# Nanobody mutations against a Thermococcus Lrp/AsnC regulator

The target is an Lrp/AsnC family transcriptional regulator from an unclassified Thermococcus.

Target sequence, possibly a single domain: MVRAYALLTVDVGRIEKVLEEVKAIQGVVKADTMARSYDAIVEVEAADLEELERIIRDMRNVDGVLSVITEVVGDLEEE

Starting nanobody, numbered sequentially along the chain: QVQLVETGGGLVQAGGSLRLSCAASGNISSIFFMGWYRQAPGKQRELVAAIFLSGTIDYADSVQGRFTISRDNAKNAVYLQMNSLTPEDTAVYFCNAGVMYRGRTLIIYDYWGQGTQVTVSS

The two are predicted to dock like this:
Amino acid sequence: MVRAYALLTVDVGRIEKVLEEVKAIQGVVKADTMARSYDAIVEVEAADLEELERIIRDMRNVDGVLSVITEVVGDLEEE
Amino acid sequence: QVQLVETGGGLVQAGGSLRLSCAASGNISSIFFMGWYRQAPGKQRELVAAIFLSGTIDYADSVQGRFTISRDNAKNAVYLQMNSLTPEDTAVYFCNAGVMYRGRTLIIYDYWGQGTQVTVSS
Repeated sequence: MVRAYALLTVDVGRIEKVLEEVKAIQGVVKADTMARSYDAIVEVEAADLEELERIIRDMRNVDGVLSVITEVVGDLEEE
Repeated sequence: QVQLVETGGGLVQAGGSLRLSCAASGNISSIFFMGWYRQAPGKQRELVAAIFLSGTIDYADSVQGRFTISRDNAKNAVYLQMNSLTPEDTAVYFCNAGVMYRGRTLIIYDYWGQGTQVTVSS
């Protein structure tokens, strides 16, 4: 099980729609706005790196998502 | 620090072809994805194509069947073959990469090139 946080930048005026669409992605646990350098933070759970890749790809494909930076919490077991 | 350098942009007549290249240099650990975005004047930056570590490829609907993305892992490079170009393809094309670093945690950082102009005349 891989846990990660993704930091998103979002096009102007798209944040609410982006959050709705991102929350619908399988493996996204939580998504909230941020007021700092990024527009949203997304909590992700994935079974392995392949599923994490899918979740990142799905987030990047949401209209209005401009960039995604992902930090995995702890080490990956299947390394 | 990673630098992405795009080449291959220019002016082409409608129906023509161009090939874009992007090479990553600097502190490269491993590439999680590489790809291309574009931005036309007055429009939002949009995905054109991306290739991921697994080999999975995404294309925007508007370029499916006309554009082909490929990579050279030995060179940390990605290429975009653009065929059957139309004026609607006119934009600045940006190379984009996710680079994975392993330290106390695993982080995938997002990097962008400066862009290359593609202009398709009718």

All structures here are computed, so every effect on binding is a prediction rather than a measurement.

## F32L and N96E

The starting design is the current lead. Its Phe32, in CDR1, rests against target Leu49, Glu53 and Ile56, while Asn96 in CDR3 hydrogen-bonds to target Arg60. This mutant is expected to be a weaker binder. It cannot be placed reliably on the target, and either the smaller leucine or the longer, charged glutamate could be responsible.

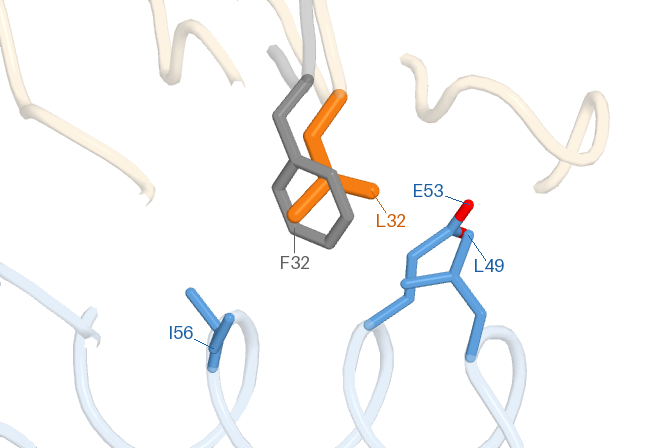
F32L near target Leu49, Glu53 and Ile56, with the old side chain gray, the new one orange and target residues blue. Throughout, dashed lines are the polar contacts of just the one model drawn; some don't hold up in repeat predictions, and the text doesn't count them.

## I108V

Ile108 in CDR3 lies against target Thr70 and pairs with it through a backbone hydrogen bond. Valine is expected to reduce affinity sharply, and the binding mode becomes uncertain. Since valine can make the same backbone bond, isoleucine's extra carbon probably supplies important packing.

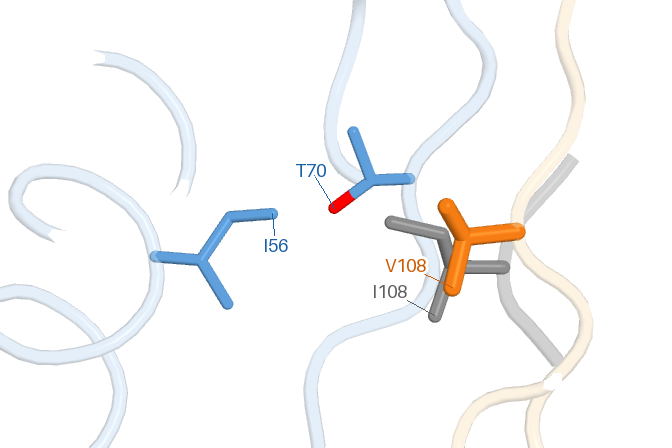
I108V beside target Ile56 and Thr70.

## F33L and L106Q

Phe33 in CDR1 contacts target Arg60. Leu106 in CDR3 bonds backbone to backbone with target Val72 and nestles against Val72 and Leu76. A much weaker binder is expected, with no dependable placement. Losing a ring beside arginine and putting an amide against hydrophobic residues are both plausible costs.

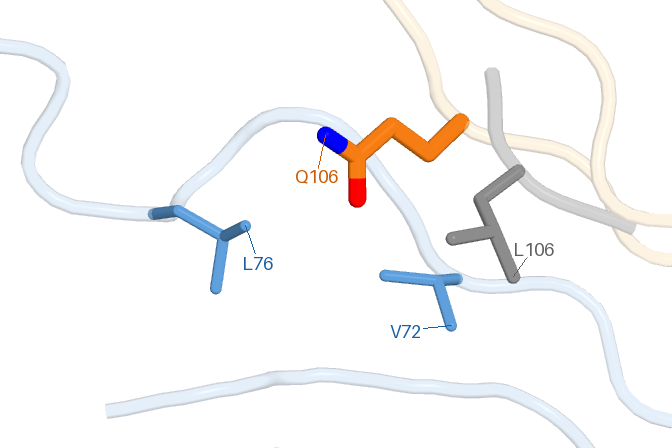
L106Q beside target Val72 and Leu76.

## D110Q

Asp110 in CDR3 forms a salt bridge with target Arg60, touches Ser67 and hydrogen-bonds to the backbone of Val68. The mutation is expected to reduce affinity greatly. No clear binding mode emerges, which suggests that a longer, neutral amide cannot replace the short carboxylate.

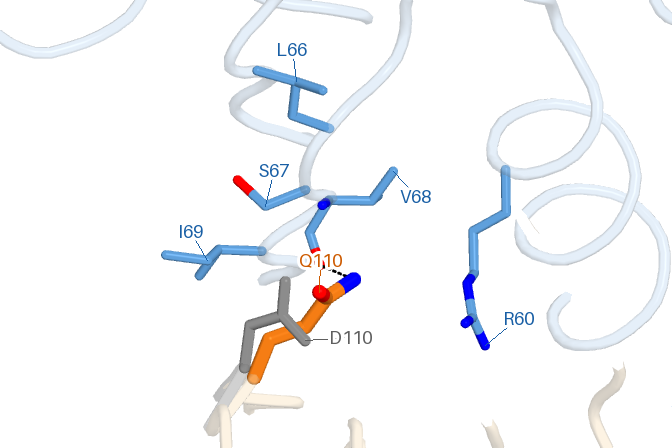
D110Q among target Arg60, Ser67, Val68 and Ile69.

## F52I and Y109W

Phe52 in CDR2 sits against target Glu53 and Arg57, while Tyr109 in CDR3 only grazes target Ile69. Together the mutations are expected to make a far weaker binder, whose position is unresolved. Branched isoleucine may fit poorly where a flat ring lay, but tryptophan's added bulk could also be at fault.

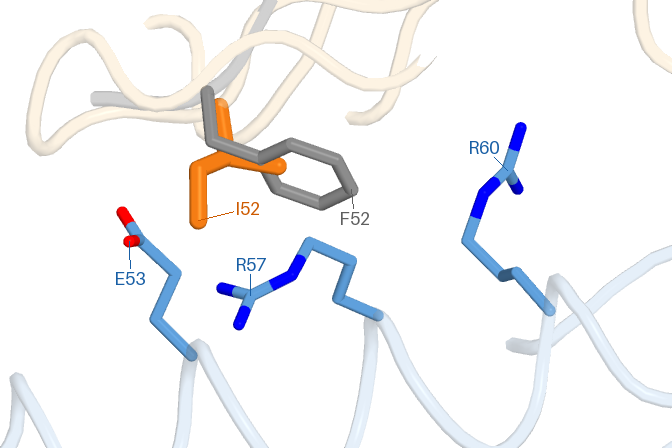
F52I, overlaid on the earlier design's pose, with target Glu53, Arg57 and Arg60.

## R102Y and L106R

Both positions are in CDR3. Arg102 brushes target Leu76 and Glu79, and Leu106 holds target Val72 and Leu76. Affinity is expected to fall, and the modeled complex is unreliable. As with glutamine, a polar residue at 106 may suit this hydrophobic patch poorly, though neither substitution is tested alone.

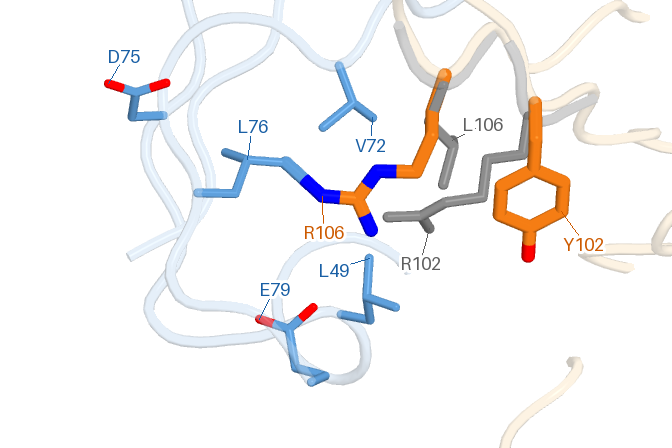
L106R and R102Y near target Val72, Leu76 and Glu79.

## R102N and D110Y

This mutant changes Arg102, with its marginal target contacts, and Asp110, the salt-bridge partner of target Arg60. It is expected to be a much weaker binder and has no convincing docked position. Given D110Q, losing the acid is the likelier cause, although Asn102 may contribute.

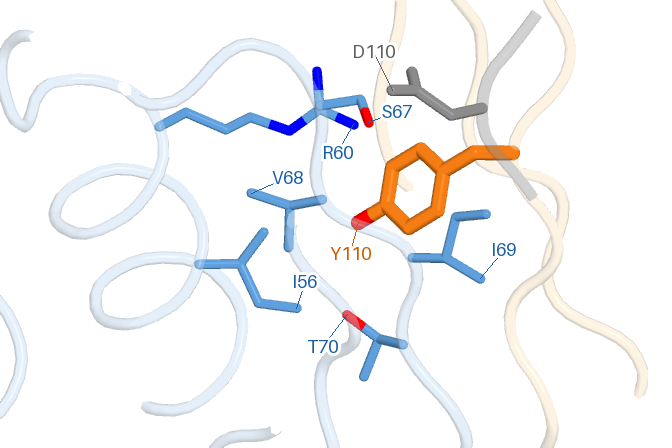
D110Y near target Ile56, Arg60, Val68 and Thr70.

## F52H

Here Phe52, the CDR2 ring against target Glu53 and Arg57, changes alone. Histidine is expected to enhance affinity greatly, and this mutant becomes the current lead. His52 keeps the packing and hydrogen-bonds to both residues, so a flat ring with polar atoms appears to suit this charged helix face.

Elsewhere, binder Phe33, Gln44 and Trp112 gain contact with target Glu53, Asp63 and Arg60, respectively. Binder Phe32 leaves target Ile56, Gln44 loses its hydrogen bond to target Asp11, and Ser54 loses its backbone bond to target Glu53.

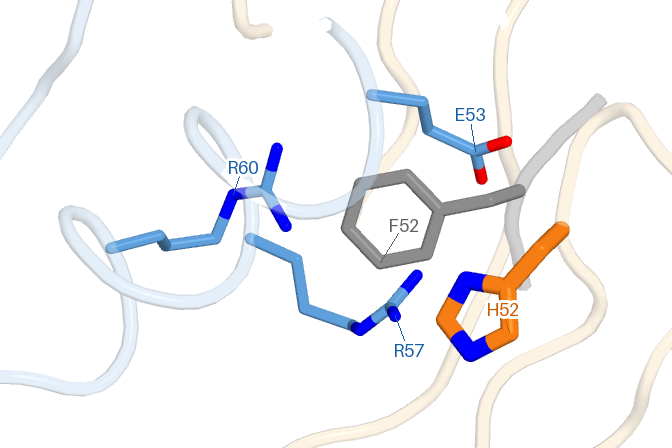
F52H with target Glu53, Arg57 and Arg60.

## M100F and T105R

In the new lead's CDR3, Met100 has no persistent target contact, while Thr105 touches and hydrogen-bonds to target Glu71. The pair is expected to reduce affinity severely. Arg105 stays against Glu71 and forms a salt bridge with it, and Phe100 makes no lasting contact, so the contacts do not explain the loss.

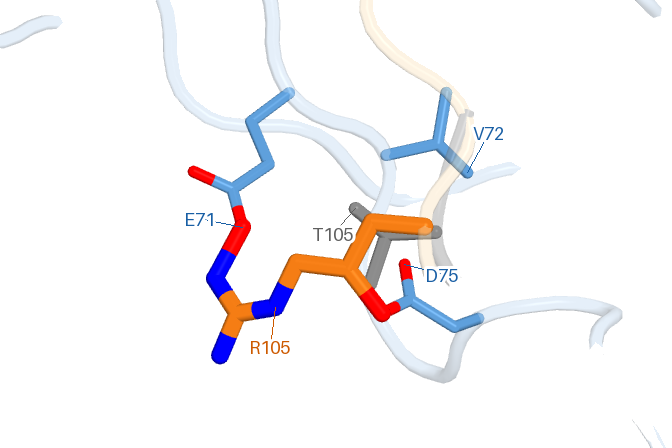
T105R near target Glu71, Val72 and Asp75.

## M100F

Met100, which does not steadily engage the target, now changes alone. A far weaker binder is again expected, this time without a trustworthy pose. M100F is therefore enough to account for the previous result. Methionine may support the shape of CDR3, though the contacts cannot show this.

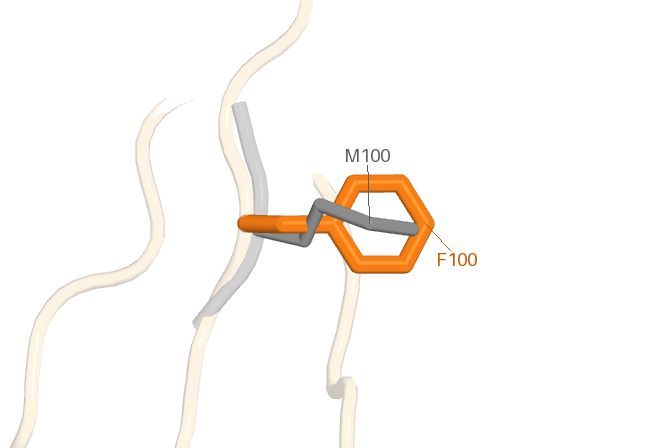
M100F, with no target residue close enough to be drawn.

## D110Y

Asp110 retains its salt bridge to target Arg60 in the current lead. Tyrosine is expected to cause a large drop in affinity, and the nanobody's placement becomes doubtful. With both an amide and an aromatic ring faring badly, the negative charge is probably what matters.

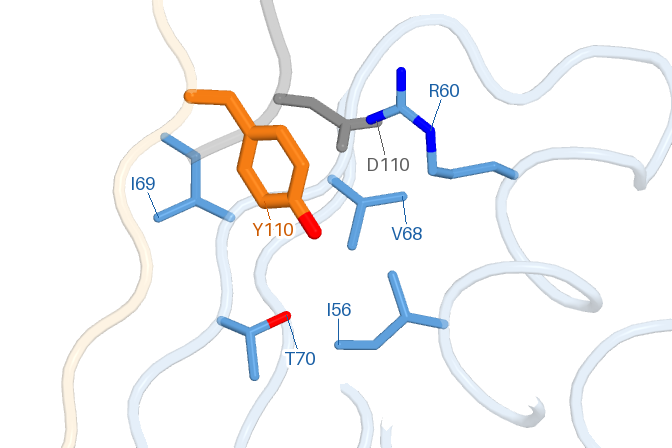
D110Y with target Ile56, Arg60, Val68, Ile69 and Thr70.

## L53K

Leu53 in CDR2 leans on target Leu49 and hydrogen-bonds through its backbone to target Glu53. The lysine mutant is expected to be a weaker binder. The backbone bond survives, but the Leu49 contact goes and no salt bridge appears. Hydrophobic contact seems more useful here than positive charge.

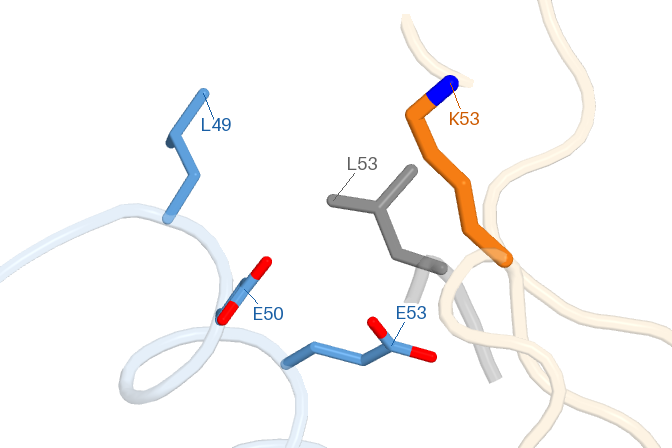
L53K near target Leu49, Glu50 and Glu53.

## F32L

In the current lead, Phe32 of CDR1 lies against target Glu53. Leucine on its own is expected to reduce affinity. It hardly reaches Glu53, and a new contact between binder Ile108 and target Ile56 does not compensate. The broader ring probably covers the helix better.

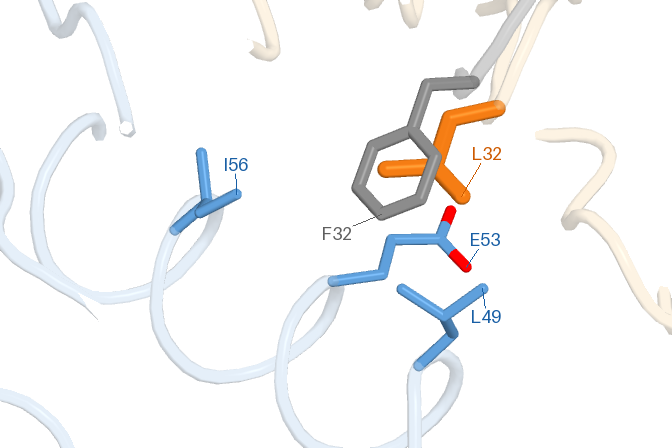
F32L beside target Leu49, Glu53 and Ile56.

## Y109T

Tyr109 of CDR3 rests on target Ile69 in the current lead. With threonine, a weaker binder is expected. Only a faint Ile69 contact remains, although binder Asp110 regains its bond to the target's Val68 backbone. Threonine is probably too short to cover Ile69.

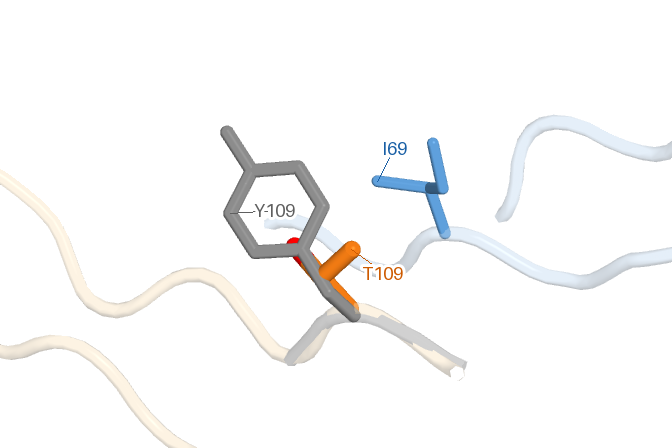
Y109T beside target Ile69.

## Y109V

The same Tyr109, lying over target Ile69, becomes valine. This too is expected to reduce affinity. Valine only skims target Val68 and Ile69, suggesting that hydrophobicity cannot make up for lost reach.

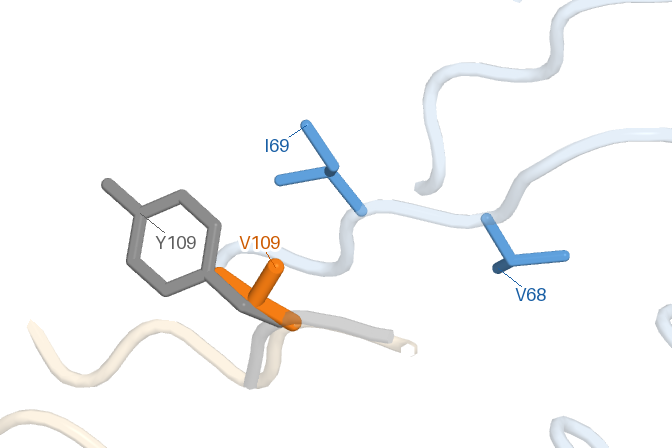
Y109V near target Val68 and Ile69.

## L53N

Asparagine replaces Leu53, which contacts target Leu49 and bonds through its backbone to Glu53. The mutant is expected to bind more weakly. Both interactions give way to a glancing contact with Glu53, while binder Phe33, Tyr37 and Asp110 pick up packing with target Ile56, Asn61 and Arg60, respectively. Both polar replacements lose Leu49, making that contact the likely common cause.

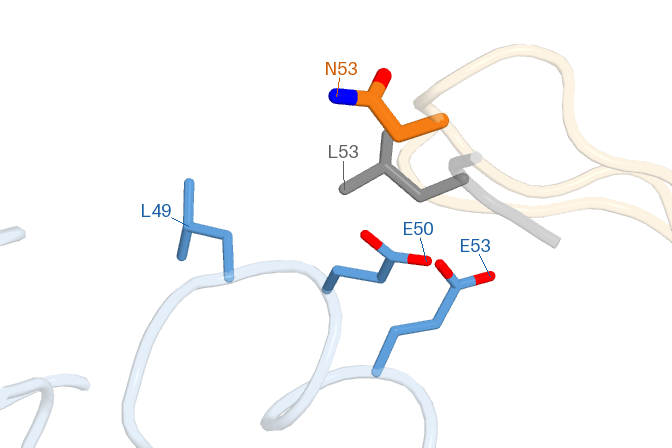
L53N near target Leu49, Glu50 and Glu53.

## D58E

Asp58 in CDR2, salt-bridged to target Arg57 in the starting design, scarcely reaches it in the current lead. Glutamate is expected to enhance affinity, and D58E joins F52H in the lead. Glu58 restores the salt bridge, probably because its extra methylene carries the charge far enough.

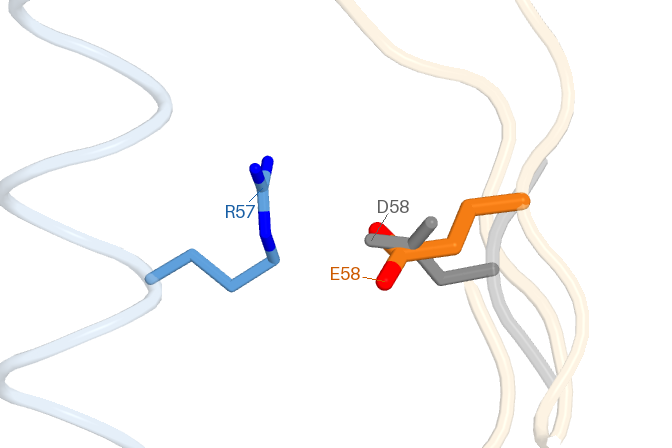
D58E beside target Arg57.

## H52W and T105R

His52 lies against target Glu53 and Arg57 and hydrogen-bonds to both, while Thr105 hydrogen-bonds to target Glu71. This mutant is expected to be a stronger binder and becomes the current lead, keeping Glu58.

Trp52 gives up the hydrogen bonds but spreads across target Glu53, Ile56, Arg57 and Arg60, and Arg105 forms a salt bridge with Glu71. Binder Phe32 regains target Ile56, and Ser54 bonds to target Glu53 through backbone and side chain. Binder Phe33 loses target Glu53, while framework Tyr37 loses its packing against Arg60 and its bond to Asn61. The larger ring and the new charge pair may both help, but their shares cannot be separated.

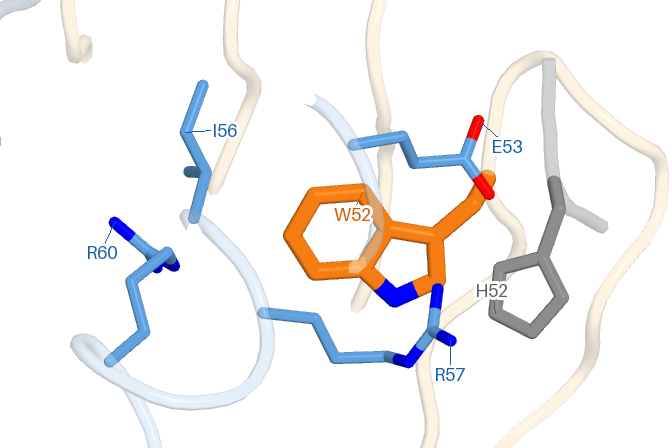
H52W with target Glu53, Ile56, Arg57 and Arg60.

## F33Y and I107R

Phe33 in CDR1 touches target Arg60, and Ile107 in CDR3 touches target Glu71. Affinity is expected to stay about the same, so neither mutation is carried forward. Tyr33 adds a hydrogen bond to Arg60, Arg107 contacts Glu71 without a salt bridge, and binder Asp110 loses its bond to the target's Val68 backbone. Gains and losses may cancel.

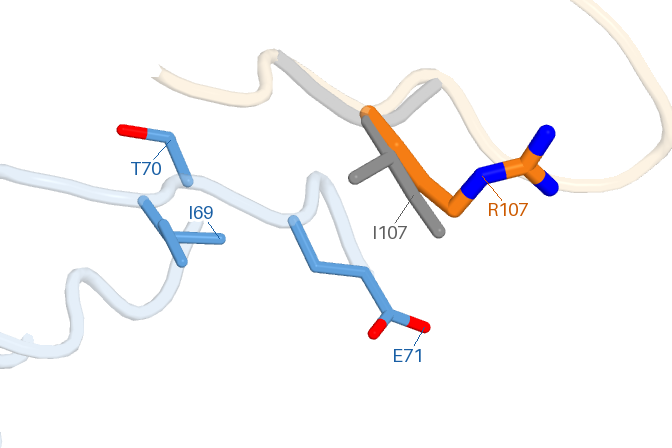
I107R near target Ile69, Thr70 and Glu71.

## The best design and what the target wants

The best design carries F52W, D58E and T105R: QVQLVETGGGLVQAGGSLRLSCAASGNISSIFFMGWYRQAPGKQRELVAAIWLSGTIEYADSVQGRFTISRDNAKNAVYLQMNSLTPEDTAVYFCNAGVMYRGRRLIIYDYWGQGTQVTVSS

It is expected to be a much stronger binder than the starting nanobody, and its interface is modeled with confidence.

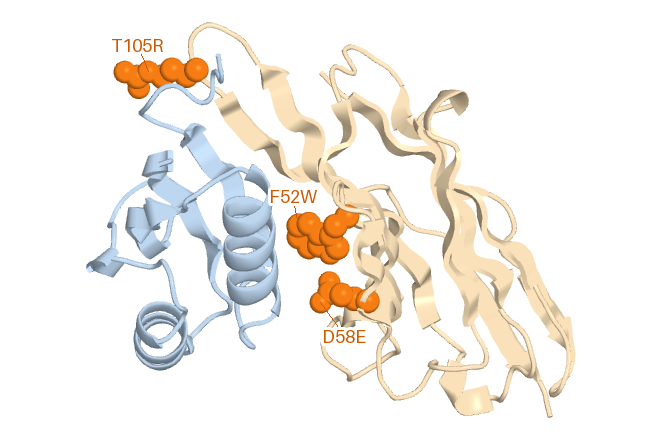
The final complex, with the target pale blue, the binder pale orange and the side chains that differ from the start as orange spheres.

Along the target helix from Leu49 to Asn61, the predictions favor flat rings at binder positions 32 and 52. Histidine at 52 gives the largest predicted gain from a single mutation, and tryptophan improves on it when accompanied by Arg105. Leucine is preferred to polar residues at 53. Glutamate suits 58, where in the final model it lies against target Arg57 and hydrogen-bonds to Asn61.

Target Arg60 is a hub, met by binder Phe33, Tyr37, Trp52, Asn96 and Asp110. The predictions strongly favor keeping the acid at 110.

Along the target strand from Ser67 to Val72, they favor CDR3 backbone pairing through Leu106 and Ile108, with tyrosine at 109 covering target Ile69. Arginine at 105 complements target Glu71, though its own benefit is not isolated.

The changes to avoid are smaller side chains at binder positions 32, 108 and 109, neutral ones at 110, polar ones at 53 and probably 106, and phenylalanine at 100, which is predicted to be costly even though Met100 makes no steady contact with the target.